Side-chain replacements in a nanobody against an Arthrobacter HPt domain-containing protein

The target is an HPt domain-containing protein from Arthrobacter: MNTSSLPLVSMDSLRELEESLDGQSVLCRGFVHRYVQMWPQRLCRIKVAVNSHQWDEATEAALSLFSSSAMVGAEQLGQLAGDLVELLKQRHFEGASDYLAALALCGDRTAVELEDSYVQSTA

The starting nanobody, numbered sequentially along its chain, is: QLQLVESGGGLVQAGGSMRLSCAASGSNDDDIMGWHRQAPGKQRELVAAIMDDIALDTDSVKGRFTISRDNTKNTVYLQMNSLKVEDTAVYYCARFEWPKRSKIYWGQGTQVTVSS

Folding the sequences together gives this model.
Amino acid sequence: MNTSSLPLVSMDSLRELEESLDGQSVLCRGFVHRYVQMWPQRLCRIKVAVNSHQWDEATEAALSLFSSSAMVGAEQLGQLAGDLVELLKQRHFEGASDYLAALALCGDRTAVELEDSYVQSTA
Amino acid sequence: QLQLVESGGGLVQAGGSMRLSCAASGSNDDDIMGWHRQAPGKQRELVAAIMDDIALDTDSVKGRFTISRDNTKNTVYLQMNSLKVEDTAVYYCARFEWPKRSKIYWGQGTQVTVSS
Repeated sequence: MNTSSLPLVSMDSLRELEESLDGQSVLCRGFVHRYVQMWPQRLCRIKVAVNSHQWDEATEAALSLFSSSAMVGAEQLGQLAGDLVELLKQRHFEGASDYLAALALCGDRTAVELEDSYVQSTA
Repeated sequence: QLQLVESGGGLVQAGGSMRLSCAASGSNDDDIMGWHRQAPGKQRELVAAIMDDIALDTDSVKGRFTISRDNTKNTVYLQMNSLKVEDTAVYYCARFEWPKRSKIYWGQGTQVTVSS
């Protein structure tokens, strides 16, 4: 895992998201704001699935986090979600369980950064 | 190979409702899906978009249009209510390819005509 070379949030990715939304920055901030609001539920979905040994559900939840993180430029969180998917696919379940603390910490930092640096910032 | 096929357009009276469908083959549920429209003489404009399970409309339609997704059918819908004559346009389904987002897939469009 090499998240130290990735930004927590990529502004280039957010610019690309704005472009796919016809340059509508208010709408784009709305999407990112909802991503931030959903983070606790996404984490809970992953934790519940892993802790109850529902490995297919855990994989699906981690893939969903991976994809949504890439869309909003959450590069470190996206990398950790991808790593978790790989651990689950390789049936390294203790490794997957041990990963949850790092995922939670990164996601919490990501949510704060997106809110402070993008959602609440003036255009 | 990804294909987008729109259906559901046609003629409708002002104040009426209509639902457009967009069936996607070879779909990736993680992509951004959207509905755009192009009225005669105007530029194509986004009216609603869905990313994952988050659906939003634009100010141009202000709460009258709802985008939704049925992942079991790989289909995206646009429910249009309280239609106005100015909603007359060709409506296009669009899909923004994940992860690179370097290519937009467009449907061929479906005509919606709102009569007064």

All structures and outcomes here are computed predictions, with nothing measured in a laboratory.

Carrying Trp98→His in CDR3, the nanobody is predicted to bind about as well as the starting design, which remains the current lead. The tryptophan rests against target Ala70. The histidine cannot be placed reliably, so contacts do not explain the tie.

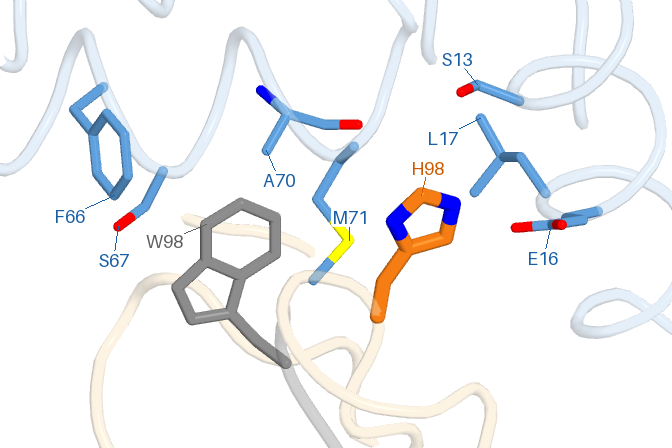
Trp98→His, with the old side chain in gray, the new in orange, and target residues including Leu17, Ala70 and Met71 in blue. Dashes in these pictures mark polar contacts in a single prediction; the description keeps to bonds found in a majority of the models.

Given Asp52→Gln in CDR2, predicted binding rises, and this design becomes the current lead. A salt bridge to target Arg42 gives way to a hydrogen bond, and the glutamine also meets target Ser68, so its extra length may help. Binder Trp98 meanwhile moves from target Ala70 to Glu16 and Leu17.

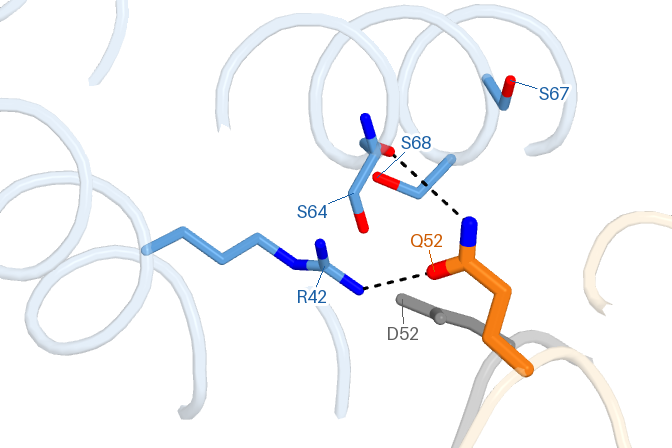
Asp52→Gln with target Arg42, Ser64, Ser67 and Ser68.

With Leu56→Gly installed in CDR2, the design is expected to be a superior binder and is carried forward. Leucine lies against target Leu27, Gly30, Phe31 and Arg34, whereas glycine only grazes Leu27. Removing bulk may let the nanobody seat better: it shifts, its Ile32 reaches target Phe31, and its Asp30 leaves target Ser67 for a salt bridge with Arg42 and a hydrogen bond to Ser64.

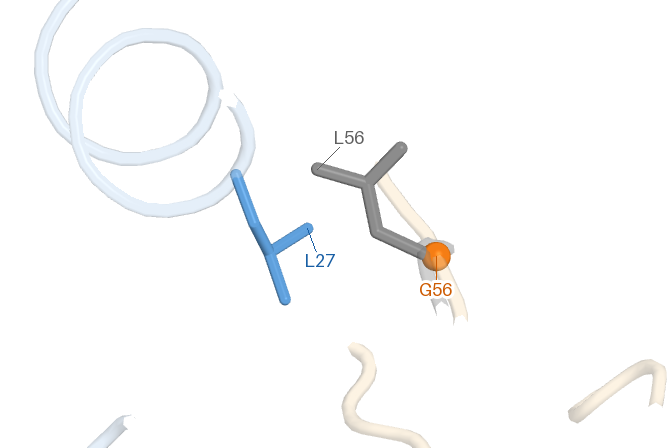
Leu56→Gly near target Leu27, with the old binder laid onto the new pose.

Carrying Met51→Gly and Ile54→Tyr in CDR2, the next design is predicted to bind more strongly and takes the lead. Position 51 gives up packing against target Phe31, Arg34 and Met71, keeping only a faint touch on Phe31. Tyrosine covers target Gly30, Phe31 and Arg34 as isoleucine did, perhaps more snugly with its flat ring, although neither replacement can be credited alone. Binder Gln52 takes over from Asp30 in bonding to target Arg42 and Ser64.

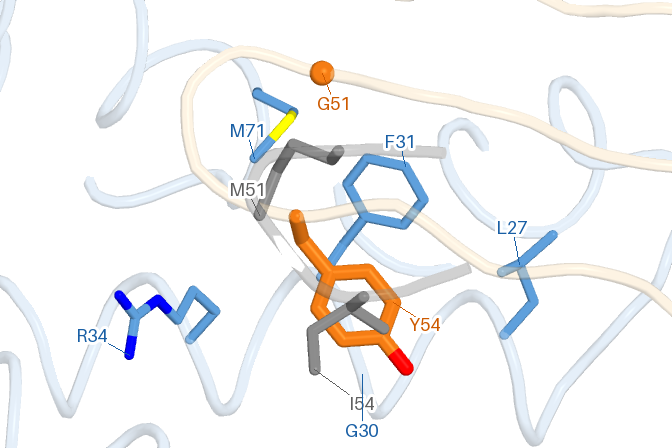
Met51→Gly and Ile54→Tyr with target Gly30, Phe31, Arg34 and Met71.

Given Gly51→Leu in CDR2 and Ser102→Leu in CDR3, modelled binding rises, and both pass into the current lead. Leu51 nestles against the nonpolar side chains of target Phe31 and Met71, while Leu102 merely brushes target Ser20, where serine had no steady partner. Binder Asp30 reclaims target Arg42 and Ser64, and binder Asp53 forms a salt bridge with target Arg34. The contacts suggest that Leu51 matters more, but this design does not separate the two.

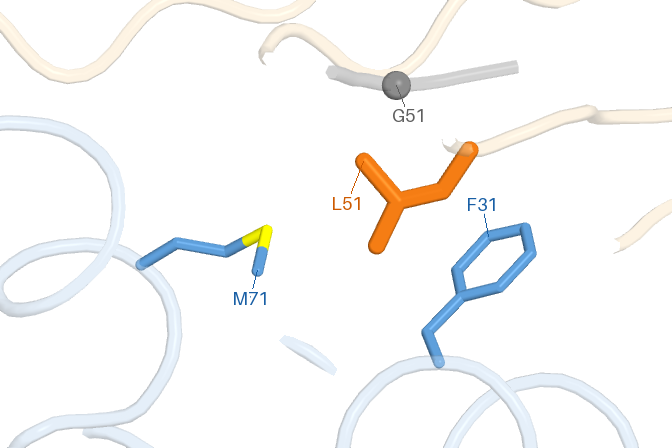
Gly51→Leu with target Phe31 and Met71.

With Asp53→Ala and Tyr54→Leu installed in CDR2, the design is expected to be far inferior to the current lead. Alanine cannot pair with target Arg34, and leucine trades target Gly30 for Met38. The nanobody shifts, and its Asp30 loses target Arg42 and Ser64. Either replacement could be responsible.

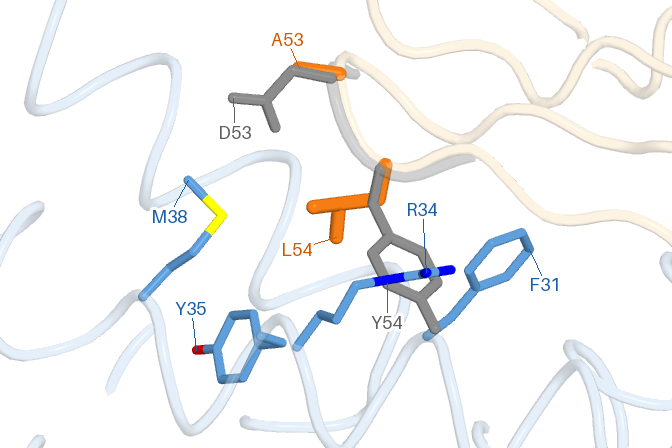
Asp53→Ala and Tyr54→Leu near target Phe31, Arg34 and Met38, with the old binder laid onto the new pose.

Carrying Trp98→Asp, the nanobody is predicted to be weaker than the current lead. In the lead, tryptophan spans target Leu17, Ala70 and Met71 and makes a backbone hydrogen bond with Ser67. Aspartate hardly reaches Ala70 and Met71, and its charge probably suits this nonpolar patch poorly. A new salt bridge from binder Lys100 to target Glu75 does not appear to compensate.

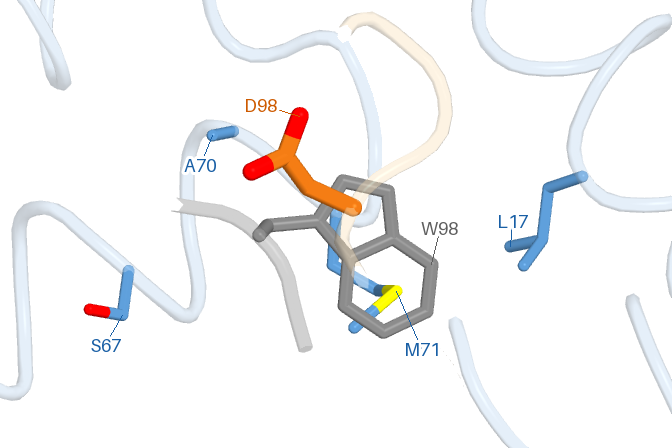
Trp98→Asp with target Leu17, Ser67, Ala70 and Met71.

Given Asp53→Ala together with Trp98→Asp, computed binding drops far below that of the current lead. Asp98 holds no lasting contact, and Ala53 offers target Arg34 a light touch in place of a salt bridge. The fall exceeds that from Trp98→Asp alone, which suggests that the charge at 53 contributes.

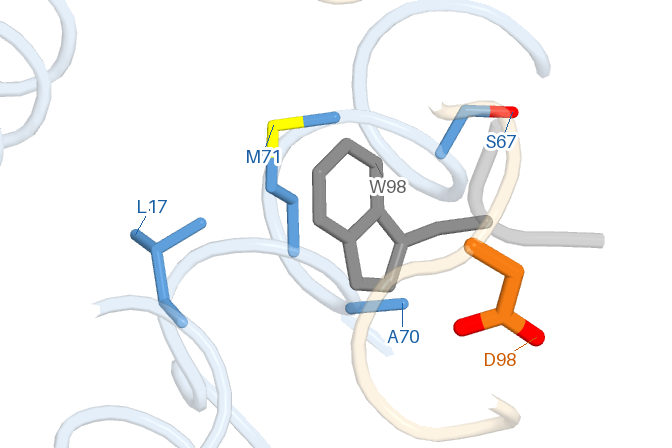
Trp98→Asp in the design with Asp53→Ala, beside target Leu17, Ser67, Ala70 and Met71.

With Tyr54→Phe installed, the design is expected to be an equivalent binder, and the current lead keeps its tyrosine. Both rings lie on target Gly30, Phe31 and Arg34, so the hydroxyl seems to add little.

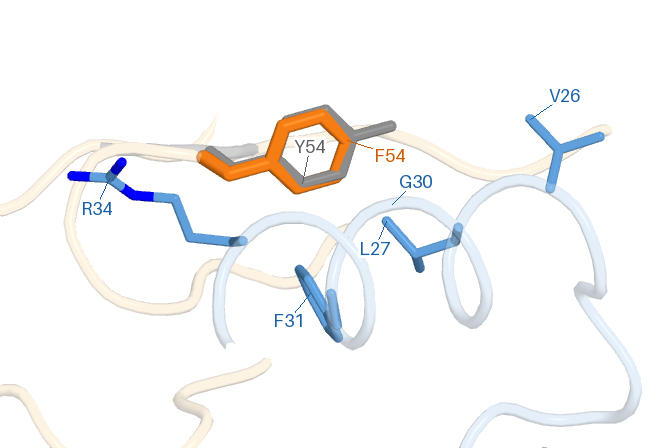
Tyr54→Phe with target Gly30, Phe31 and Arg34.

Carrying Leu51→Asp, the nanobody is predicted to bind much more weakly than the current lead. Aspartate stays against target Phe31 but loses Met71, and burying a carboxylate beside an aromatic ring is probably costly. The salt bridge from binder Asp53 to target Arg34 also goes, as does the backbone hydrogen bond between binder Trp98 and target Ser67.

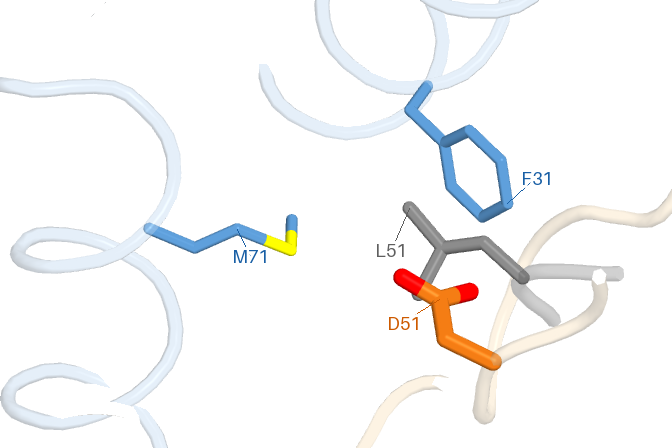
Leu51→Asp with target Phe31 and Met71.

Given Ile50→Trp and Gly56→Val in CDR2, predicted binding drops steeply. The original residues just skim target Phe31 and Leu27, respectively, and neither larger one finds a stable partner. The nanobody moves, taking its Asp30 off target Arg42 and Ser64. Added bulk at either position may prevent the seating that the current lead adopts.

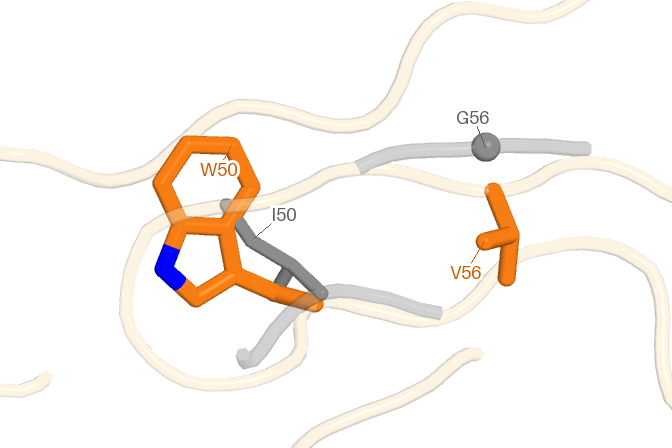
Ile50→Trp and Gly56→Val, with the old binder laid onto the new pose and no target residue near enough to draw.

With Asp30→Asn in CDR1 and Tyr54→Ile installed, the design is expected to be a greatly inferior binder. Neutral asparagine exchanges the salt bridge to target Arg42 and the hydrogen bond to Ser64 for a hydrogen bond to Ser67. Isoleucine, like leucine before it, leaves target Gly30 for Met38, and as the nanobody shifts, its Asp53 loses the salt bridge to target Arg34. The missing charge, the missing ring or both may be the cause.

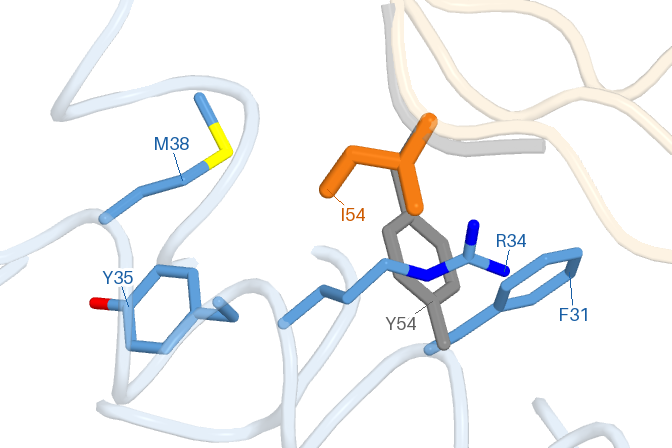
Tyr54→Ile near target Phe31, Arg34, Tyr35 and Met38, with the old binder laid onto the new pose.

Carrying Asp53→Ile and Gly56→Ile, the nanobody is predicted to be far weaker than the current lead. The pair removes the charge that meets target Arg34 and adds a branched side chain near target Leu27. Either could hurt, but the modelled arrangement is too uncertain to show what the isoleucines do.

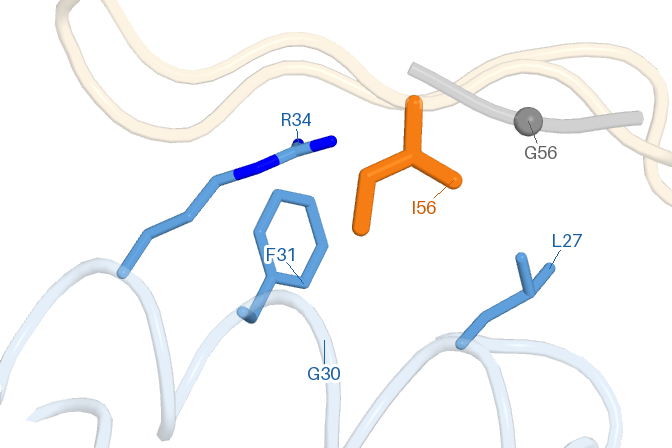
Gly56→Ile with target Leu27, Gly30, Phe31 and Arg34.

Given Gly56→Met and Trp98→Asp, modelled binding drops sharply. Methionine settles against target Val26 and Leu27, while aspartate keeps only slight contact with target Ala70 out of the whole patch that tryptophan covers. Binder Leu51 also loses target Met71. The loss is greater than with Trp98→Asp alone, so bulk at 56 seems unwelcome even when it adds contacts.

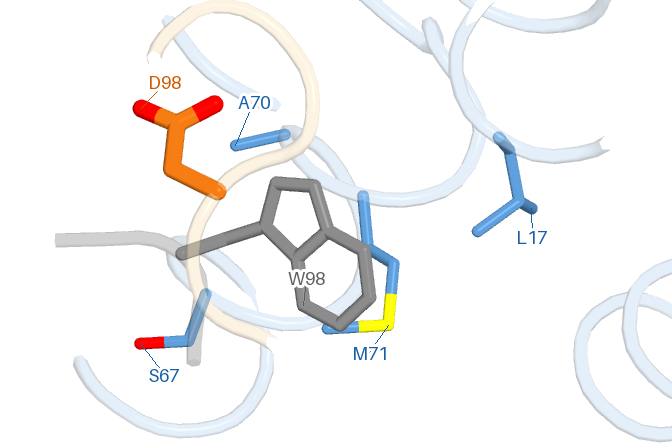
Trp98→Asp in the design with Gly56→Met, beside target Leu17, Ser67, Ala70 and Met71.

With Leu51→Gly and Trp98→Asp installed, the design is expected to be a much poorer binder than the current lead. Both positions let go of target Met71: glycine scarcely meets target Phe31, and aspartate has no steady partner. The salt bridges from binder Asp30 and Asp53 disappear too. This also fares worse than Trp98→Asp alone, pointing to a contribution from Leu51.

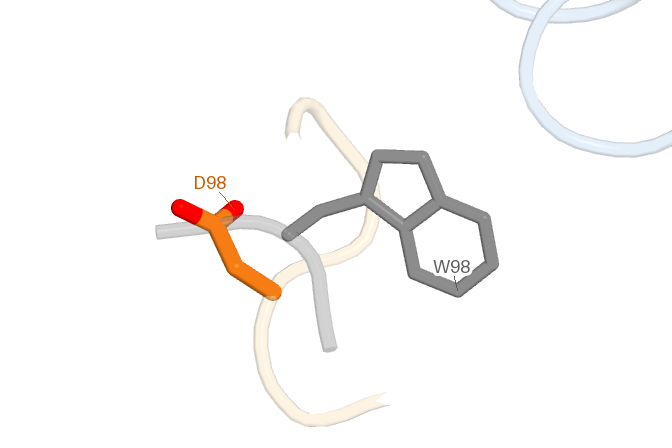
Trp98→Asp in the design with Leu51→Gly, with the old binder laid onto the new pose and no target residue near enough to draw.

Carrying Leu51→Ile, the nanobody is predicted to bind far more weakly than the current lead. Isoleucine keeps target Phe31 but touches Leu21 instead of Met71. Binder Ile32 comes off target Phe31, and binder Asp30 off target Arg42 and Ser64. Since the two side chains are isomers, shape appears to matter here as well as nonpolar character.

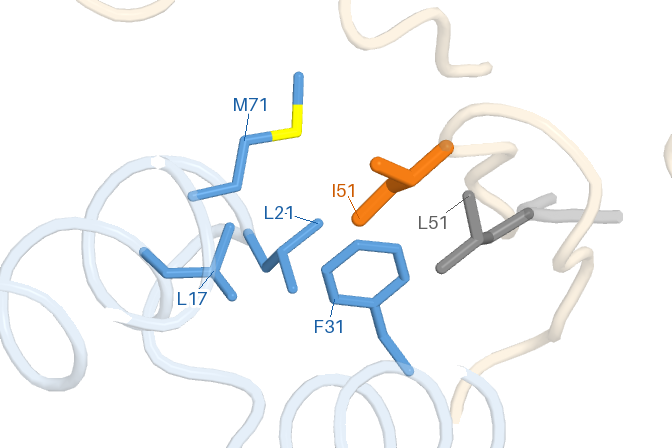
Leu51→Ile with target Leu17, Leu21, Phe31 and Met71.

Given Ile32→Leu in CDR1, computed binding drops a long way. Isoleucine bridges target Phe31 and Met71, whereas leucine holds only Phe31, and binder Trp98 loses its backbone hydrogen bond to target Ser67. Here too, moving a branch point probably spoils a close fit.

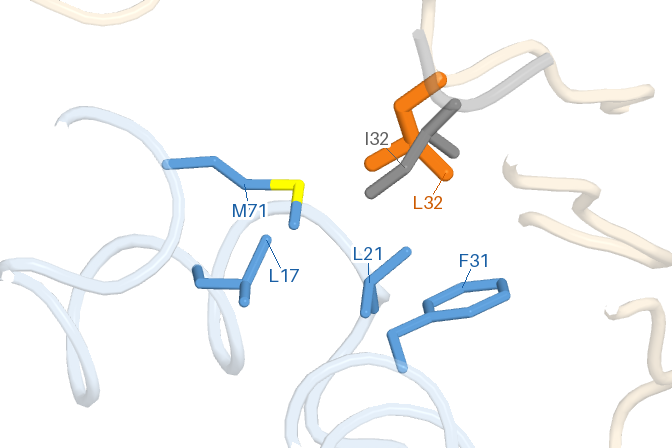
Ile32→Leu with target Leu17, Leu21, Phe31 and Met71.

With Phe96→Ile installed in CDR3, the design is expected to fall far short of the current lead. The ring covers target Ser20 and Leu21, but isoleucine reaches only Ser20. Backbone hydrogen bonds from binder Asp59 to target Gln24 and from binder Trp98 to target Ser67 are also lost, suggesting that the ring steadies the wider interface.

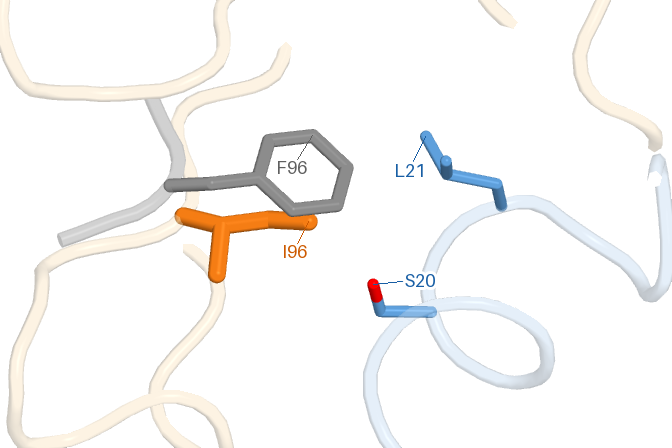
Phe96→Ile with target Ser20 and Leu21.

The best design overall differs from the start by Met51→Leu, Asp52→Gln, Ile54→Tyr, Leu56→Gly and Ser102→Leu. It is predicted to bind far better than the start, with a confidently modelled interface. Its sequence is: QLQLVESGGGLVQAGGSMRLSCAASGSNDDDIMGWHRQAPGKQRELVAAILQDYAGDTDSVKGRFTISRDNTKNTVYLQMNSLKVEDTAVYYCARFEWPKRLKIYWGQGTQVTVSS

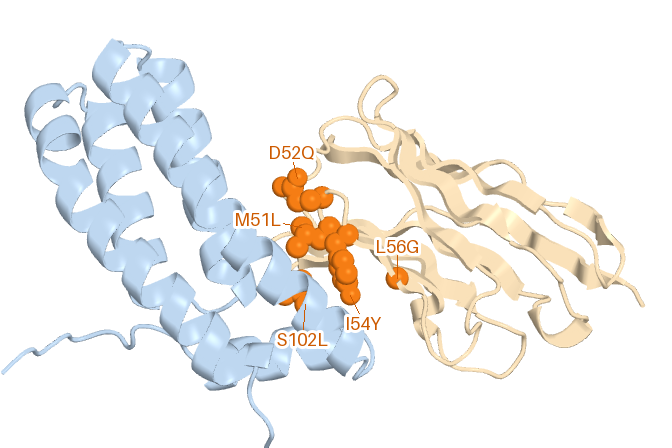
The whole final complex, with the target in pale blue, the nanobody in pale orange and the side chains that differ from the start as orange spheres.

Against this target, the predictions favor a closely fitted nonpolar core, with binder Ile32 and Leu51 both on target Phe31 and Met71. Around it they favor aromatic rings: binder Trp98 over target Leu17, Ala70 and Met71, binder Phe96 over target Ser20 and Leu21, and tyrosine or phenylalanine at binder position 54 over target Gly30, Phe31 and Arg34. Binder Leu46, Ala49, Thr58 and Asp59 also make contact, but their preferences are untested.

Among polar residues, the predictions favor glutamine over aspartate at binder position 52, and acids at 30 and 53 facing target Arg42 and Arg34, although the evidence for those acids comes from paired replacements. They favor glycine at binder position 56 and argue against bulk there, against aspartate at 51 or 98, and against treating leucine and isoleucine as interchangeable in the core.